# Redesigning a minibinder against an Aliarcobacter sensor histidine kinase

The target is a sensor histidine kinase from Aliarcobacter, possibly just one domain of it.

Target sequence: MNQNRLLENEVKKKTLKLTKLVKERELLVKEVFHRVKNNFHVITAFLWFESKKEGNKNRFIELINRIKSMSLIHEYLCSSKDLIDINLKEYIDELVKTIIQTYSISTLQINTNIEKINIEFENMMSLGIIANEIISNSIKHHPKEKAIILDINCYKKSDSVILIIVDNGLGFDENIQKTGLGLELIKDFINKLPNAKYSFYKENGTVFELSFKDINNEN

Starting binder sequence: SSSDDSSSSSKLKKRIEADIDILDYLIKELKKELKSLDKDDVDYKIIESFIKENKEIKDILKKIKKEL

Predicted structure:
């Protein structure tokens, strides 16, 4: 009795201490995540005001969109829901809405056909950043005299997720490859995707194709 | 509840790693903007302060991750 009671009390005491430490850590993490959100907000606000100054507008728009795409996935991750509630269609549709609002180009039309699937949050983050960079490159290099039309398709085939972005521009431009206009960021995030393959090619405009294997087994 | 606690700690660690990755890329992009600015430019000092803030947040996240 005494030895069993002593062991039970010691386990209870250590359990209460561990519970307190876990709770304190969760509060610290919550405060840091809030600070990350505020940091994105402050930086985007600053860049937005700088973009209104003469000669700066196009300079900061791409960076603002990069930060907004990162902020959007951060907000999804900070929700009370687990990763299984993150819907690819909802995320990409909101990303596209944000891009349209930020560029504010009256002749920009982005059409989406996104399958309603759940994917791992790390893969969703990579897709969002990649899509943002591809769309930004299409807008940046588009001929001025032509309405900008992008078609975004994303679907699952077997255990692979396929993303296809098509524009109606001039087609693949060697200067995009040489200048590194977001290519570094695209390559970095493609490298984070499992078994990823991508290509650029021309069919009247530029076609970007990406495939990767999503490890979220729905078996 | 023990199984859920282990899964919860693993999810928190992955969340922290994702935020560290995001902050690293933001710092990289801000440094690119900094290189295009004159050190006397007001924007230089403001962007430099953003870089400092992001590094501080990243260091805090790394410390928390290490304790997990």

All structures and effects on binding described here are computed estimates, untested by experiment.

## Lysine in place of Arg15

Arg15, in the binder's first helix, lies against the target's Phe33 and Leu77 and hydrogen-bonds to His74. In the model, lysine here appears to improve binding greatly, and this mutant becomes the template.

Lysine gives up His74 but keeps the hydrophobic contacts, reaches the target's Leu83, and hydrogen-bonds to the backbone of Leu77 and Ser80. Its compact amino group probably suits the carbonyls at this helix end better than arginine's broad guanidinium does.

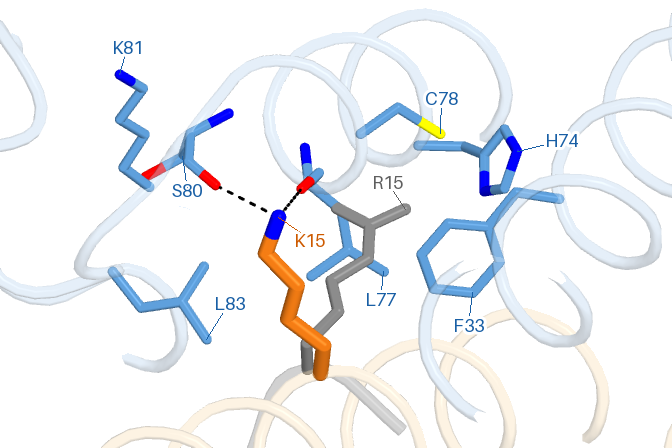
Lysine (orange) in place of binder Arg15 (gray), with target residues in blue, including Phe33, His74, Leu77, Ser80 and Leu83. Only one of the repeated predictions is pictured each time, with dashes for its possible hydrogen bonds; the description keeps to bonds found in a majority of the models.

## Glutamine in place of Phe50

Phe50, in the binder's second helix, rests on the target's Val42, Ile43 and Phe46. With glutamine, the mutant is predicted to be a far worse binder than the template, which stands.

Only the Ile43 contact survives. The likely cost is the loss of a broad ring that covers this hydrophobic patch.

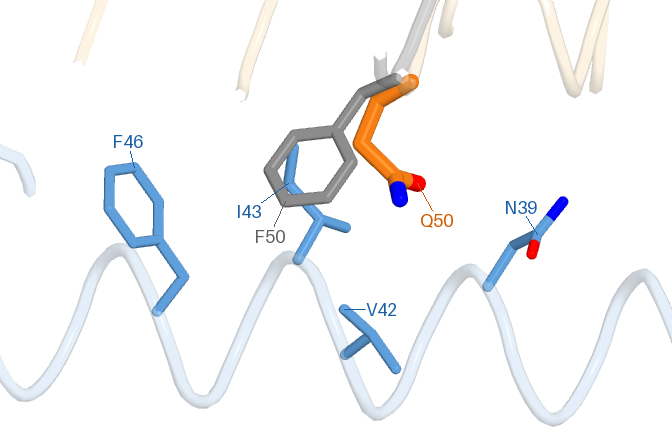
Glutamine in place of binder Phe50, with target Val42, Ile43 and Phe46.

## Isoleucine in place of Phe50

Isoleucine offers an aliphatic alternative to the binder's ring against target Val42, Ile43 and Phe46. The change sharply reduces predicted affinity, and Phe50 stays.

Like glutamine, isoleucine touches only Ile43. Hydrophobicity alone is apparently not enough, and the site seems to need the ring's reach and flat face.

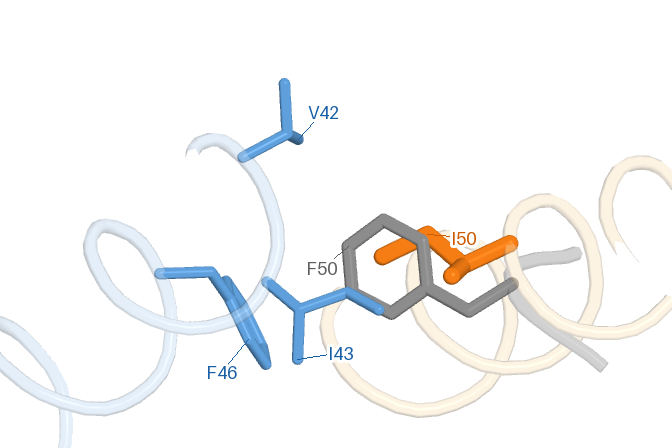
Isoleucine in place of binder Phe50, with target Val42, Ile43 and Phe46.

## Phenylalanine in place of Leu26

The binder's Leu26, midway along the first helix, sits among target Phe40, Ile43, Ile67 and Met70. The phenylalanine mutant shows essentially unchanged binding in the model, so leucine is retained.

The ring meets the same partners, while binder Phe50 slips off target Phe46. The site seems to accommodate a larger hydrophobe without rewarding it.

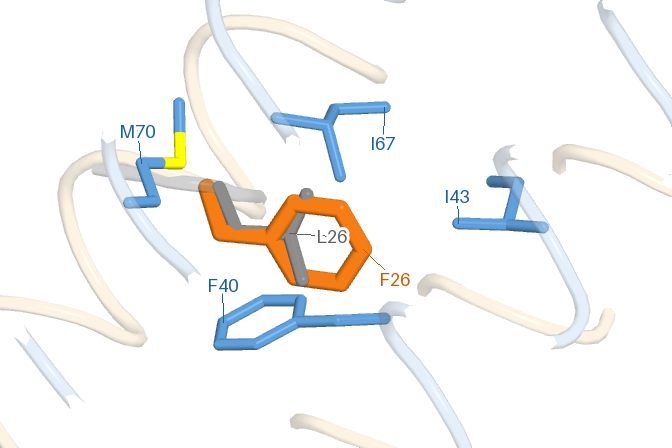
Phenylalanine in place of binder Leu26, with target Phe40, Ile43, Ile67 and Met70.

## Glutamate in place of Leu37

Leu37, in the loop between the binder's helices, only grazes the target's Arg59. With glutamate, the binder is expected to perform like the template, and the change is set aside.

A salt bridge to Arg59 does form. Such a pair at the rim probably gains little over leaving both charges in water.

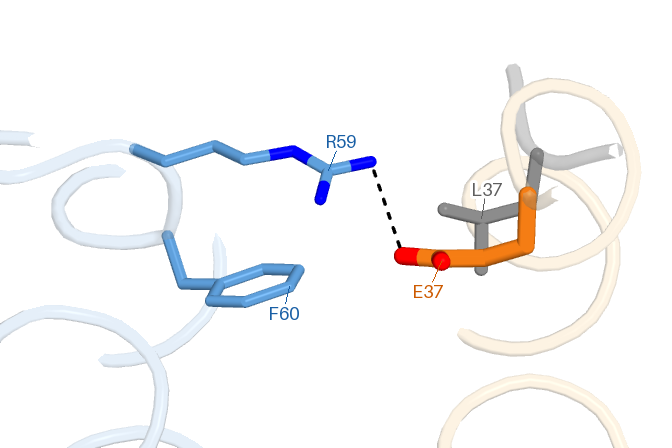
Glutamate in place of binder Leu37, with target Arg59 and Phe60.

## Isoleucine in place of Leu12

Leu12, in the binder's first helix, nestles against target Arg25, Glu26 and Val29. Isoleucine appears to impair predicted binding, so the template keeps leucine.

The new side chain just brushes Val29. Branching closer to the backbone likely leaves it the wrong shape to fill the space against the target helix.

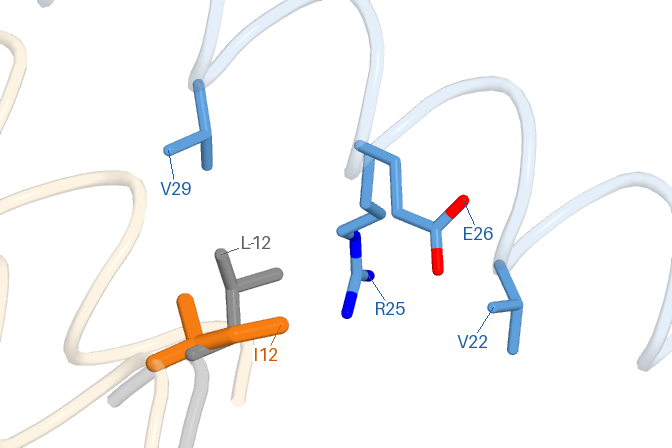
Isoleucine in place of binder Leu12, with target Arg25, Glu26 and Val29.

## Tryptophan in place of Ile60

Ile60, in the binder's second helix, makes only glancing contact with target Val32 and Arg35. The tryptophan mutant is modelled as a much poorer binder than the template and is dropped.

The indole engages both residues more fully, but binder Glu56 loses its salt bridge to Arg35, and binder Leu26 and Ile64 part from target Ile43 and Val29, respectively. The added bulk may disturb how the helices seat.

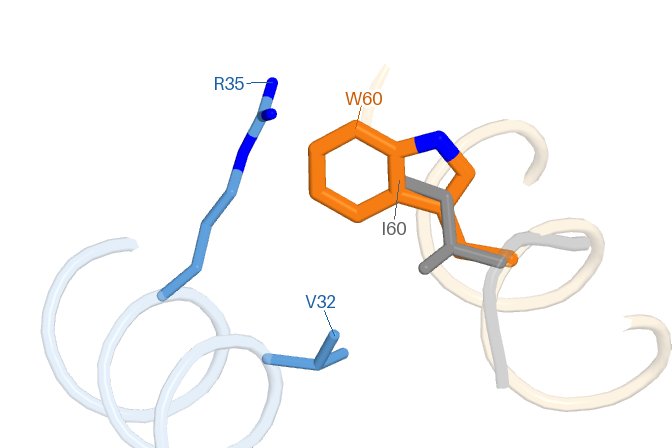
Tryptophan in place of binder Ile60, with target Val32 and Arg35.

## Isoleucine in place of Lys15

The template's Lys15 touches target Phe33, Leu77 and Leu83 and bonds to the backbone of Leu77 and Ser80. Isoleucine brings a large drop in computed affinity, and lysine remains.

Isoleucine still meets Phe33 and Leu77, but it misses Leu83 and cannot make the side-chain hydrogen bonds. Together with the arginine comparison, this suggests that the position depends on a donor well placed for the target's backbone.

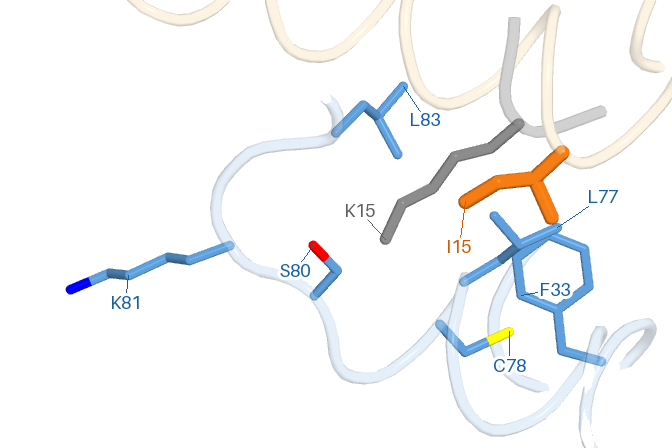
Isoleucine in place of binder Lys15, with target Phe33, Leu77, Ser80 and Leu83.

## Valine in place of Ile46

Ile46, in the binder's second helix, leans on the target's Phe46. The valine mutant shows about the same predicted binding and is not carried forward.

Valine preserves the contact, so isoleucine's extra carbon presumably contributes little.

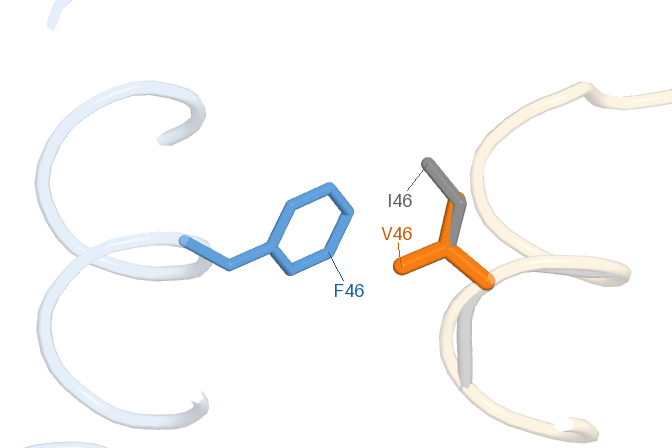
Valine in place of binder Ile46, with target Phe46.

## Phenylalanine in place of Tyr25

Tyr25, in the binder's first helix, contacts target Met70, Ile129, Leu185 and Phe189. With phenylalanine, the modelled binder performs on a par with the template, which keeps tyrosine.

The ring trades Leu185 for Arg66 and holds its other partners. The hydroxyl looks dispensable at this mostly nonpolar site.

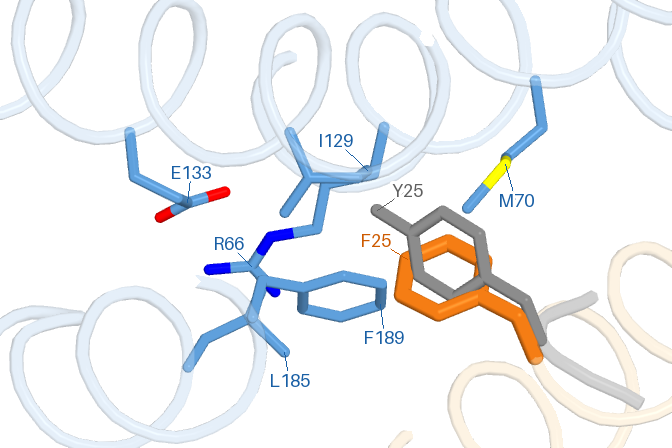
Phenylalanine in place of binder Tyr25, with target Arg66, Met70, Ile129, Leu185 and Phe189.

## Leucine in place of Glu53

Glu53, in the binder's second helix, forms a salt bridge with target Arg35. Leucine appears to weaken predicted binding severely, so glutamate stays.

Leucine merely skims the target's Asn39, and binder Glu56 and Ile57 also lose hold of Arg35. Glu53 may position that arginine for its neighbours, which would explain why this bridge matters more than the one tried at the rim.

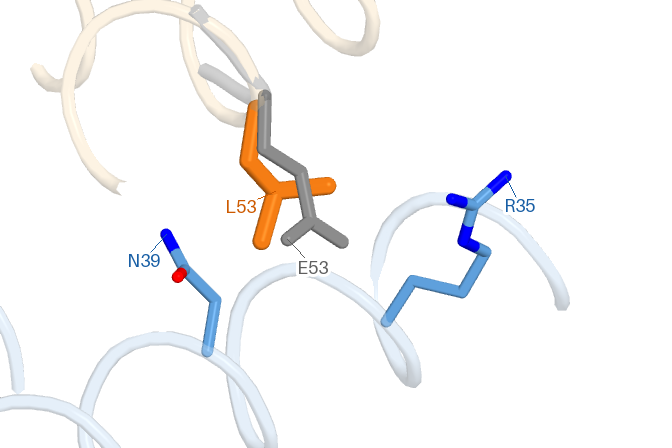
Leucine in place of binder Glu53, with target Arg35 and Asn39.

## Phenylalanine in place of Asp43

Asp43, early in the binder's second helix, touches target Phe46 and sits close against the like-charged Glu50. The phenylalanine mutant is predicted to bind about as well as the template and is not adopted.

The ring removes the repulsion and adds contacts with target Arg59 and Phe60, but binder Glu33 loses its salt bridge to Arg59. The gains and losses plausibly cancel.

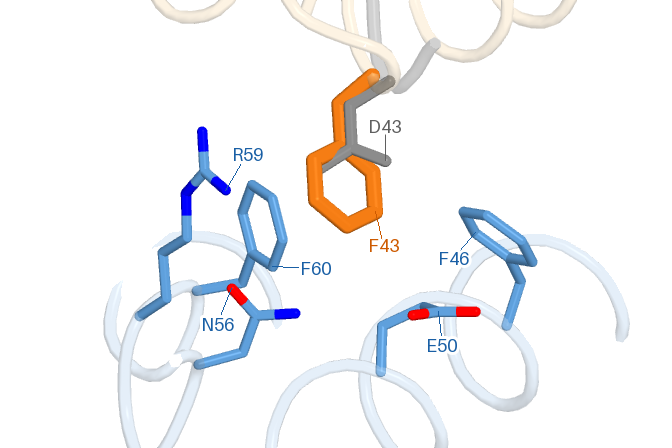
Phenylalanine in place of binder Asp43, with target Phe46, Glu50, Arg59 and Phe60.

## Tyrosine in place of Ile22

Ile22, in the binder's first helix, fits among target Phe40, Ile73, His74 and Met125. Tyrosine lowers the expected affinity steeply, and the template is unchanged.

It picks up Met70 but leaves Phe40 and His74, and binder Lys15 loses its bond to the target's Leu77 backbone. The pocket is probably too tight for the ring, which may shift the helix.

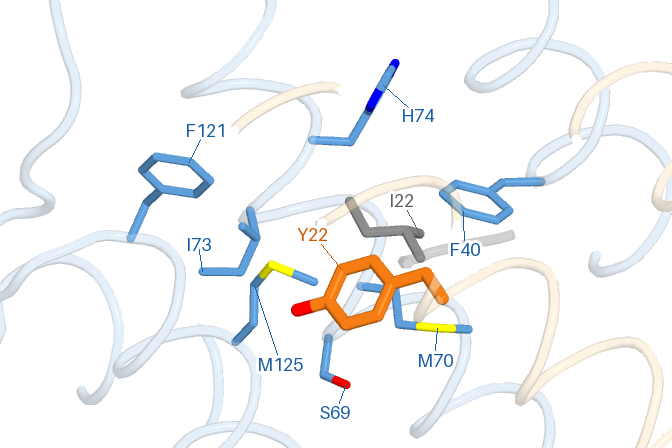
Tyrosine in place of binder Ile22, with target Phe40, Met70, Ile73, His74 and Met125.

## Arginine in place of Ser8

Ser8, near the start of the binder's first helix, hydrogen-bonds to target Glu26. The arginine mutant shows improved binding in the model and becomes the new template, with Lys15 retained.

The hydrogen bond gives way to a salt bridge, and binder Asp5 settles against target Leu18 and Thr19. The charge pair likely helps secure this end of the helix.

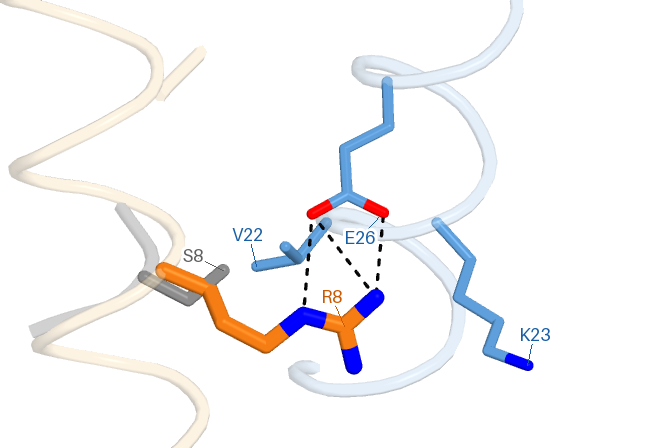
Arginine in place of binder Ser8, with target Val22, Lys23 and Glu26.

## Isoleucine in place of Leu30

Leu30, late in the binder's first helix, touches target Ile43. With isoleucine, the binder is predicted to underperform the template, so leucine is kept.

Isoleucine contacts the target's Leu63 and Ile67 instead. Meanwhile, binder Leu26 loses Ile43, and binder Phe50 loses Val42 and Phe46. Loosening that hydrophobic cluster probably outweighs the new contacts.

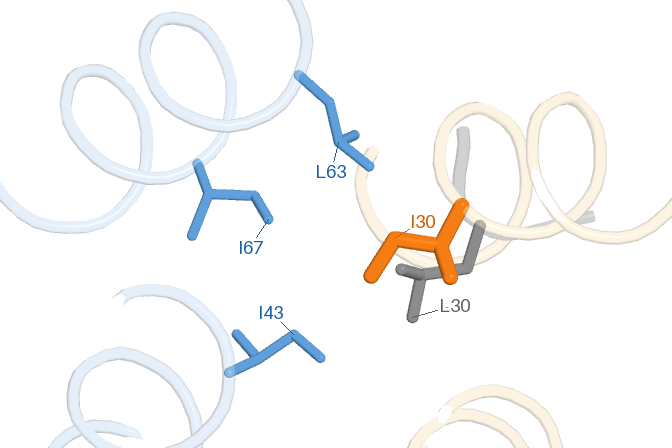
Isoleucine in place of binder Leu30, with target Ile43, Leu63 and Ile67.

## The final design

The best design carries lysine in place of Arg15 and arginine in place of Ser8. It is predicted to bind far better than the starting binder, and its interface is modelled with confidence.

Final binder sequence: SSSDDSSRSSKLKKKIEADIDILDYLIKELKKELKSLDKDDVDYKIIESFIKENKEIKDILKKIKKEL

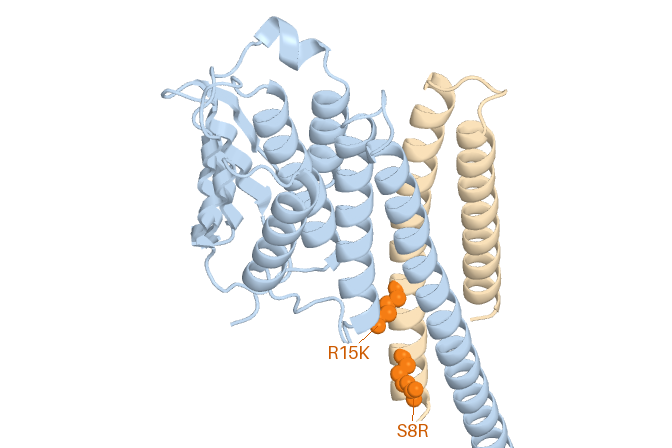
The final complex, with the target in pale blue, the binder in pale orange, and the changed side chains, Arg8 and Lys15, as orange spheres.

## What this target wants from a binder

The predictions favor a closely fitted hydrophobic face held by well-placed polar groups. On the binder, that means lysine at 15 for the target's Leu77 and Ser80 backbone, arginine at 8 for target Glu26, and glutamate at 53 for target Arg35. They also favor phenylalanine at 50 over the target's Val42, Ile43 and Phe46, isoleucine at 22, and leucine at 12 and 30.

There is latitude at binder positions 25 (tyrosine or phenylalanine), 26 (leucine or phenylalanine) and 46 (isoleucine or valine). A salt bridge from 37 or a ring at 43 brings no clear computed gain.

The models argue against bulky aromatics at 22 and 60, smaller side chains at 50, isoleucine at 12 and 30, and aliphatic replacements at 15 and 53. Extra contacts seem to help only when the rest of the interface stays seated.